Designing a minibinder against a Streptomyces DinB-like protein

The target is a DinB-like domain-containing protein from an unclassified Streptomyces.

Its sequence, possibly a single domain: MTDTQREDPAEAVTAMVGHVLDLAATWTAWDGRPVRADDRVYTPHKAIRRVADHLVDHLAELEARLVGEEPLPDHWHASATTTEADLAPFTQDDLDEARSRLTRLARIWANRLGALTDDQLDRSPGEGWSFRELALHLRGSTYYADAVGKAS

The starting 92-residue minibinder: SKKTYQQAKESRERLNALKAEAREAVSTGKLTPLKKLILEDALNDIARQLKKDIKYARKEAEAGDEEAKKQLKIMLELQKTVKSLLNEILNQ

Folding the sequences together gives this model.
Amino acid sequence: MTDTQREDPAEAVTAMVGHVLDLAATWTAWDGRPVRADDRVYTPHKAIRRVADHLVDHLAELEARLVGEEPLPDHWHASATTTEADLAPFTQDDLDEARSRLTRLARIWANRLGALTDDQLDRSPGEGWSFRELALHLRGSTYYADAVGKAS
Amino acid sequence: SKKTYQQAKESRERLNALKAEAREAVSTGKLTPLKKLILEDALNDIARQLKKDIKYARKEAEAGDEEAKKQLKIMLELQKTVKSLLNEILNQ
Repeated sequence: MTDTQREDPAEAVTAMVGHVLDLAATWTAWDGRPVRADDRVYTPHKAIRRVADHLVDHLAELEARLVGEEPLPDHWHASATTTEADLAPFTQDDLDEARSRLTRLARIWANRLGALTDDQLDRSPGEGWSFRELALHLRGSTYYADAVGKAS
Repeated sequence: SKKTYQQAKESRERLNALKAEAREAVSTGKLTPLKKLILEDALNDIARQLKKDIKYARKEAEAGDEEAKKQLKIMLELQKTVKSLLNEILNQ
């Protein structure tokens, strides 16, 4: 294992959620205008939903692989489109719920990743990502929140 | 292959549902700017998925997979339908 492979996957997921929630704290001031990015539409509600769904779906994939089961089909494509609910204002109650849900998901991920050996983390599934690669992929979920950006 | 068949089937079903939703919005006078945005976003998502699936199906078809050849033709027609519906919605 080289020094470039020392990035802690649990810390990566935790930091991603921290970044998302830092941005979300500004979204009670969101002007209500959806943001276009890369031929897609984002709002505070959609960003939270996309991050949470990404965490849930990949956690389910990881758990299935650990017990040798076929993962359920990834349905996050269906969650990629904008709904009327995504257009709603982002309230303090929404922020409190997002903090509660994403903090719990980050803790679950960190505990699971911390319980795996390096061999388990780095094992190739043949096609797709090792668990370490999957956790580092989740770091990219900041994109959904970054697309909305900071509401001043 | 079964993968290519399933991909085309999923896109067809999604597109048919969006066509029905768009027609209902037009007929009821509820094709608001926000409804147009939701429909446009969903149609763009189908277009992105079809682009990926067509690339995969084309490789299989070139390798001689007869099912992939059939589904490729279907996916290309779906692609045209997506473009047509997008133009229709944007011109309402």

Every structure here is a computed model, and every binding outcome is a prediction rather than a measurement.

Tighter or looser binding after K35Y, A42I and Q49F? Much looser, the prediction says. On the binder's second helix, Lys35 forms a salt bridge with the target's Glu84, Ala42 rests against the target's Thr81, and Gln49 has no steady partner. The replacements remove that positive charge and add bulk, and the binder no longer settles into a reliable position. The starting design remains the current lead.

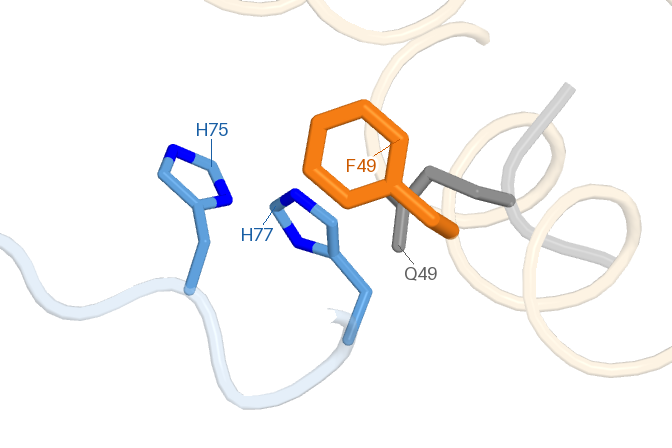
Q49F near the target's His75 and His77, with the old side chain in gray, the new one in orange and target residues in blue. Only one of the repeated predictions is pictured each time, with dashes for its possible hydrogen bonds; the discussion ignores those that don't recur across predictions.

Is binding better after E40D, N44L and D45H, or not? It is predicted to be far worse. The binder's Glu40 and Asp45 pair with the target's Arg36 and Arg40, while its Asn44 grazes the target's Asp39. Shortening one acid and removing the other may disturb both salt bridges, though the new complex is too uncertain to tell.

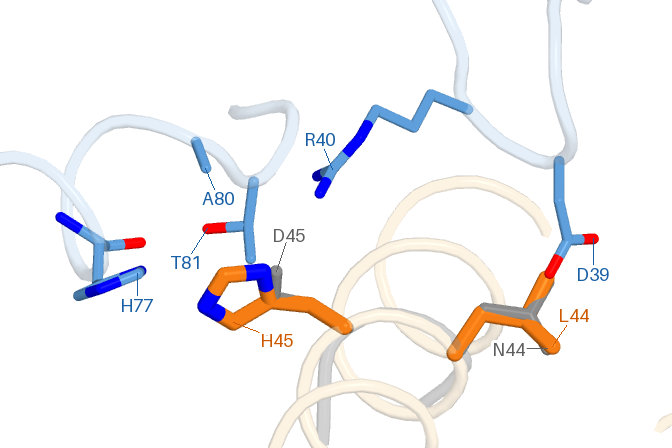
D45H and N44L, overlaid on the earlier design's pose, near the target's Asp39, Arg40 and Thr81.

Do R14L, L34F and A42L reduce the binder's affinity for the target? Yes, predicted affinity falls sharply. The binder's Arg14 only brushes the target's Thr81, which the binder's Ala42 also touches, and its Leu34 leans on the target's Leu87. No convincing complex emerges, perhaps because the larger side chains at 34 and 42 crowd the interface.

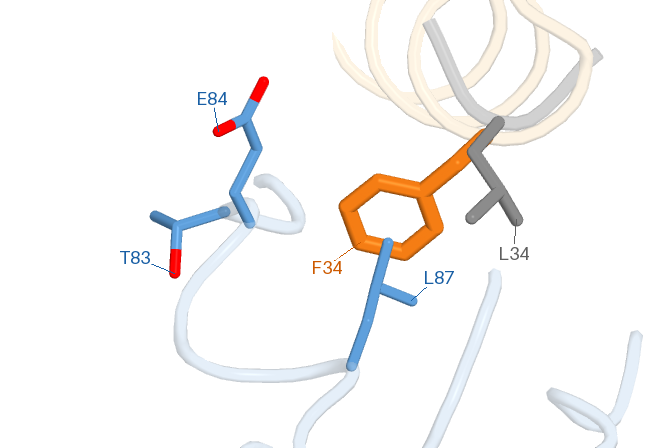
L34F, overlaid on the earlier design's pose, beside the target's Thr83, Glu84 and Leu87.

Is the hold tighter or looser with L37A, D45L and Q49N? Far looser, as modeled. The binder's Leu37 covers a hydrophobic patch formed by the target's Pro34 and Val41, and alanine is probably too short to do the same. Leucine at 45 also cannot pair with the target's Arg40. Either loss could explain why this design finds no dependable placement.

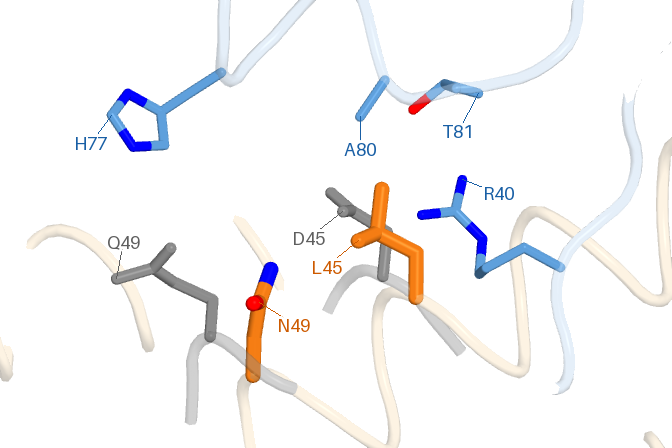
D45L and Q49N with the target's Arg40, His77, Ala80 and Thr81.

Do I38T, N44H and Q49T improve binding, or not? They don't: computed binding is much worse. In the current lead, Ile38 lies against the target's Glu84 and Leu87. Threonine keeps the branched shape but is smaller and more polar, so it may cover that surface poorly. With the binder's position now unclear, the other two replacements cannot be ruled out.

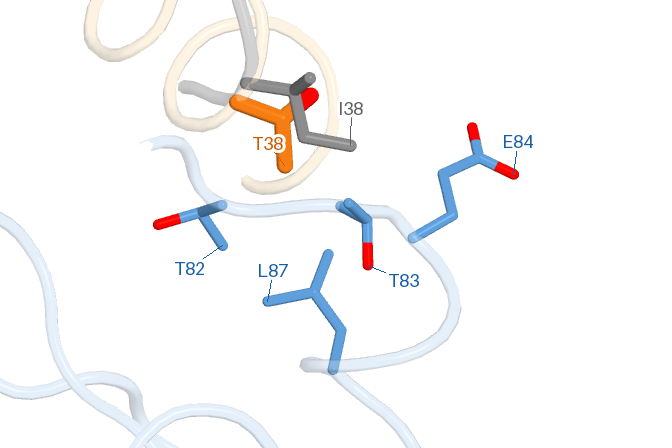
I38T among the target's Thr82, Thr83, Glu84 and Leu87.

Does affinity drop with K35P, A42M and R48A? Yes, it is expected to drop steeply. The binder's Arg48 hydrogen bonds to the backbone of the target's Asp39 and lies along the target's Arg40, despite their like charges. An alanine side chain cannot make that bond. Proline at 35 gives up a salt bridge and may distort the helix, while methionine adds bulk at 42. The design has no well-defined bound position.

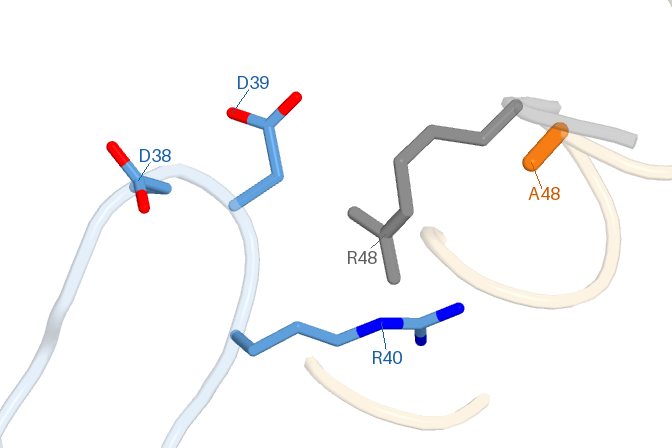
R48A beside the target's Asp38, Asp39 and Arg40.

Tighter or looser after L34M, N44H and D45Q? Neither, really, in the prediction. The binder's Met34 keeps the contact with the target's Leu87, and its His44 sits more fully against the target's Asp39. Its Gln45 touches the target's Ala80 and Thr81, but the salt bridge to the target's Arg40 goes, as does the one from the binder's Lys35. New packing may offset the lost charge pairs. The starting design stays the current lead.

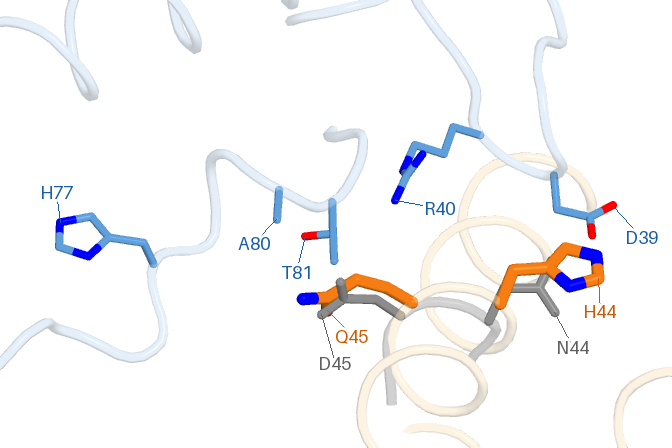
D45Q and N44H near the target's Asp39, Arg40, Ala80 and Thr81.

Is binding better after Q6E, S11A and L34A, or not? Better, yes, and by a large predicted margin. The contacts do little to explain it. Binder positions 6 and 11, on the first helix, have no steady target contact before or after, and alanine at 34 only skims the target's Leu87. Elsewhere, the binder's Arg48 gains a hydrogen bond to the backbone of the target's Asp38. Alanine favors helices more than serine does, so S11A might steady the fold, but no single replacement can take the credit. All three carry forward in the current lead.

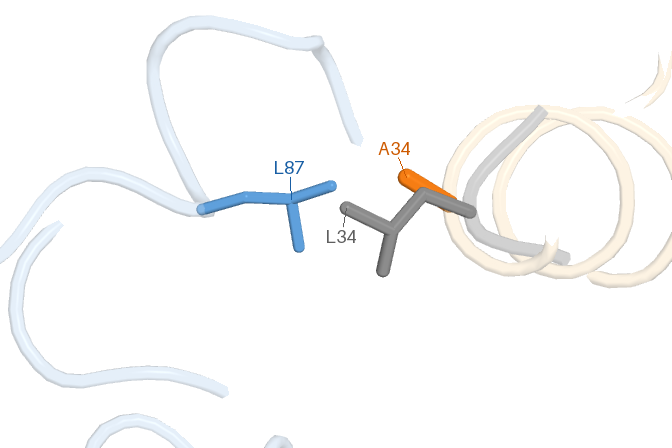
L34A next to the target's Leu87.

Do R14N, A34Q and A42L reduce affinity? Yes, modeled affinity decreases greatly. In the current lead, Arg14 reaches the target's His77, and the shorter asparagine loses that contact. The binder's Gln34 and Leu42 do meet the target's Leu87 and Thr81, respectively, but touching is not necessarily fitting. The lost reach, the extra bulk or both may be responsible.

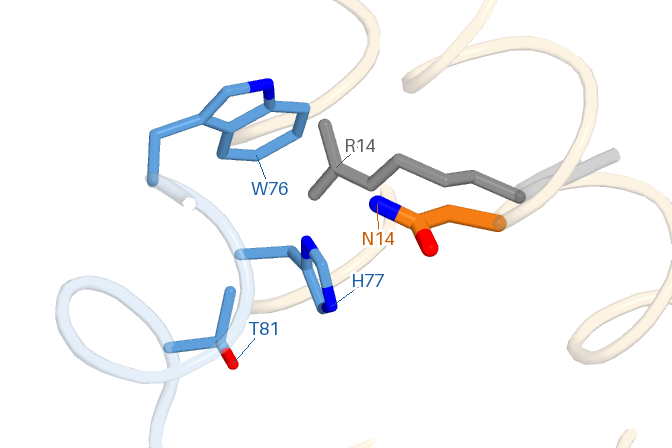
R14N with the target's Trp76, His77 and Thr81.

Do A17S, E24D and D45Y tighten binding or loosen it? Neither: predicted binding is about the same. Binder positions 17 and 24 make no steady target contact. Tyrosine at 45 trades the salt bridge for packing against the target's Trp76 and Ala80, and still touches the target's Thr81. The binder's Arg14 shifts from the target's His77 to Trp76, its Ile46 joins in there, and its Asn44 meets the target's Asp39, but the bond to the target's Asp38 disappears. Gains and losses seem to cancel, and the current lead is unchanged.

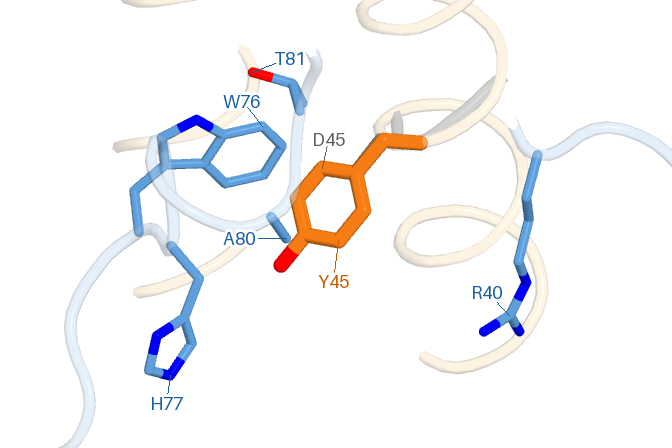
D45Y among the target's Arg40, Trp76, Ala80 and Thr81.

Is binding any better with A42P, D45N and R48W? No, it is computed to be far worse. Proline at 42 removes a backbone hydrogen bond within the binding helix and may kink it. The other replacements remove the charge that pairs with the target's Arg40 and the arginine that bonds to the target's Asp38. No trustworthy complex remains to separate these effects.

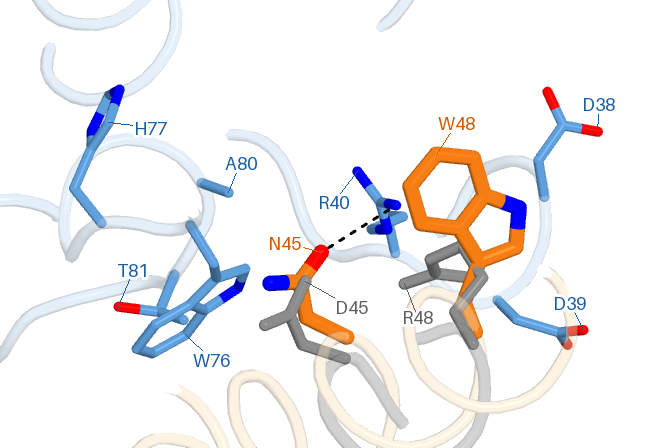
D45N and R48W near the target's Asp38, Asp39, Arg40 and Thr81.

Do L37A, D41N and R48L cost the binder affinity? Yes, the predicted loss is large, and the binder's placement becomes uncertain. Its Asp41 forms a salt bridge with the target's Lys46 and hydrogen bonds to the target's Val41 and Thr82 backbone and Thr82 side chain. Asparagine has a similar shape but no charge, and turns one acceptor into a donor. That probably upsets the network, though the packing at 37 and the hydrogen bond at 48 are also at stake.

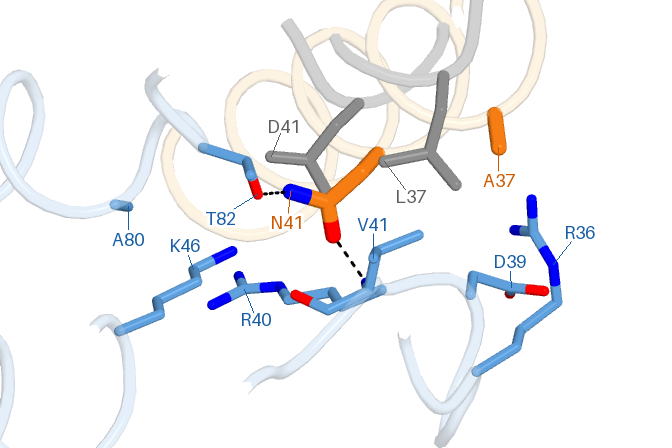
D41N and L37A with the target's Val41, Lys46 and Thr82.

Tighter or looser binding with L37F, I38F and A42L? Much looser, by prediction. In the current lead, Leu37 fits against the target's Pro34 and Val41, and Ile38 nestles among the target's Thr82, Thr83, Glu84 and Leu87. All three replacements are hydrophobic but larger, and no clear docking results, which suggests that shape matters here as well as greasiness.

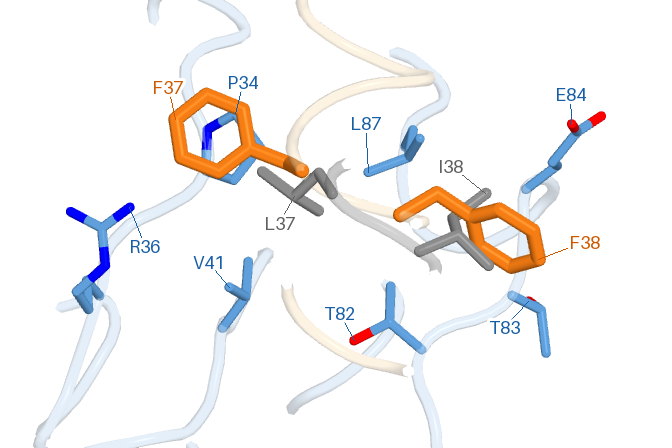
I38F and L37F near the target's Pro34, Val41, Glu84 and Leu87.

Does binding improve after A34D, L37D and R48V, or not? It doesn't, and the modeled decline is steep. Aspartates at 34 and 37 would bring charge toward the target's nonpolar Leu87, Pro34 and Val41, where shedding water is costly. Valine at 48 cannot replace arginine's hydrogen bond. These are inferences, since the complex itself is poorly defined.

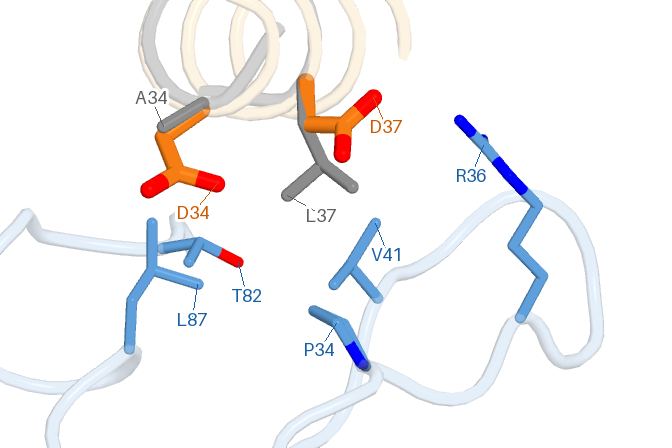
L37D and A34D, overlaid on the earlier design's pose, near the target's Pro34, Val41 and Leu87.

Do R23E, D45H and N87D reduce the binder's affinity? No, predicted affinity increases. Binder positions 23 and 87 have no steady target contact. Histidine at 45 gives up the salt bridge, but hydrogen bonds to the backbone of the target's Trp76 and His77 and packs against both, as well as the target's Thr81. The binder's Gln7 now meets the target's His75, and its Glu10 and Arg14 meet the target's Trp76. In exchange, its Arg14 leaves the target's His77 and its Arg48 loses the bond to the target's Asp38.

A compact ring that also hydrogen bonds may suit this loop better than glutamine or tyrosine. Still, D45H is never tested alone, and it fares badly alongside E40D and N44L in the starting design, so context appears to matter. All three replacements join the current lead.

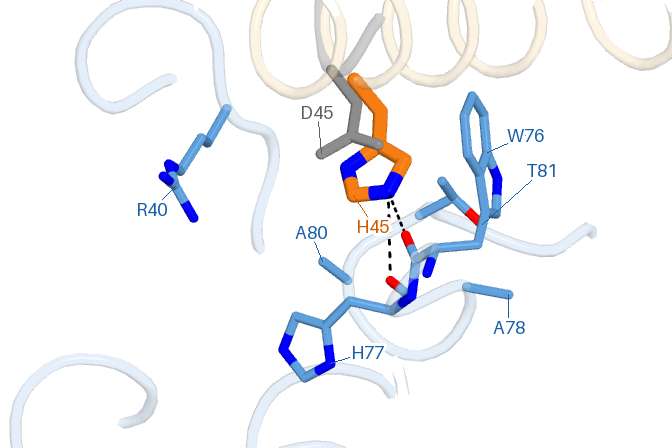
D45H among the target's Arg40, Trp76, His77 and Thr81.

Is binding tighter or looser after E10D, I38Y and E40N? Far looser, according to the prediction, with no reliable bound arrangement. Aspartate at 10 may fall short of the target's Trp76, tyrosine at 38 may crowd the target's Thr83, Glu84 and Leu87, and asparagine at 40 cannot form a salt bridge with the target's Arg36. None is kept.

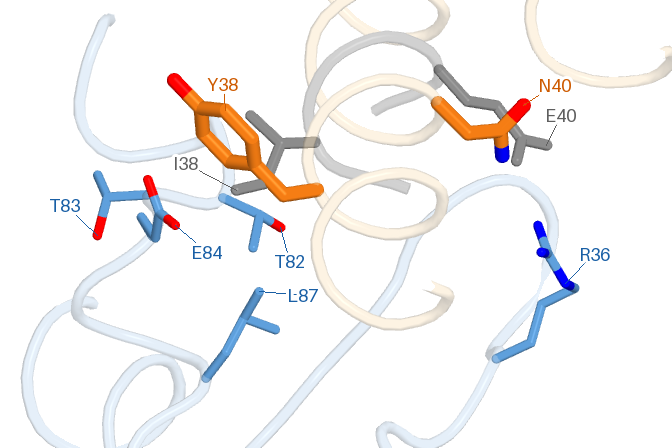
I38Y and E40N with the target's Arg36, Thr83, Glu84 and Leu87.

The best design overall carries Q6E, S11A, R23E, L34A, D45H and N87D, and is predicted to bind far better than the start, with a confidently modeled interface.

Its sequence: SKKTYEQAKEARERLNALKAEAEEAVSTGKLTPAKKLILEDALNHIARQLKKDIKYARKEAEAGDEEAKKQLKIMLELQKTVKSLLDEILNQ

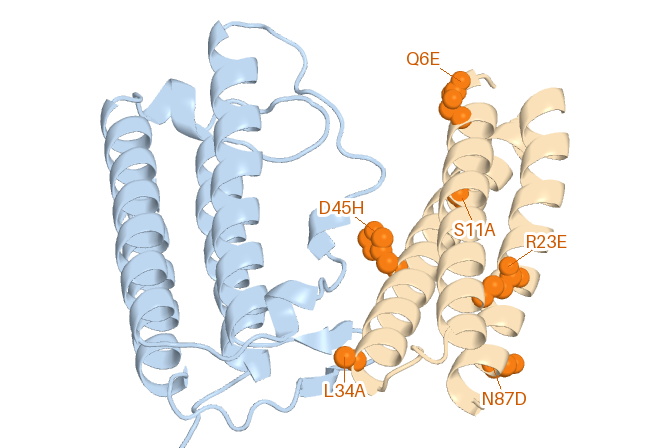
The whole final complex, with the target in pale blue, the binder in pale orange and side chains that differ from the start as orange spheres.

For this target, the predictions favor a binding helix with an aspartate at 41 to engage the target's Val41, Lys46 and Thr82. Beside it they favor medium-sized aliphatic side chains: leucine at 37 for the target's Pro34 and Val41, and isoleucine at 38 for its Thr83, Glu84 and Leu87. Around that center, the binder's Lys35, Glu40 and Arg48 pair with the target's Glu84, Arg36 and Asp39, respectively. Histidine at 45 holds the target's loop from His75 to His77, helped by the binder's Gln7, Glu10, Arg14, Ile46, Gln49 and Asp53.

Because the replacements come in groups, the warnings are tentative. The predictions favor keeping alanine at 34 and 42, and avoiding proline in the binding helix, aromatic, smaller or polar side chains at 37 and 38, and the loss of the binder's Glu40, Asp41 or Arg48.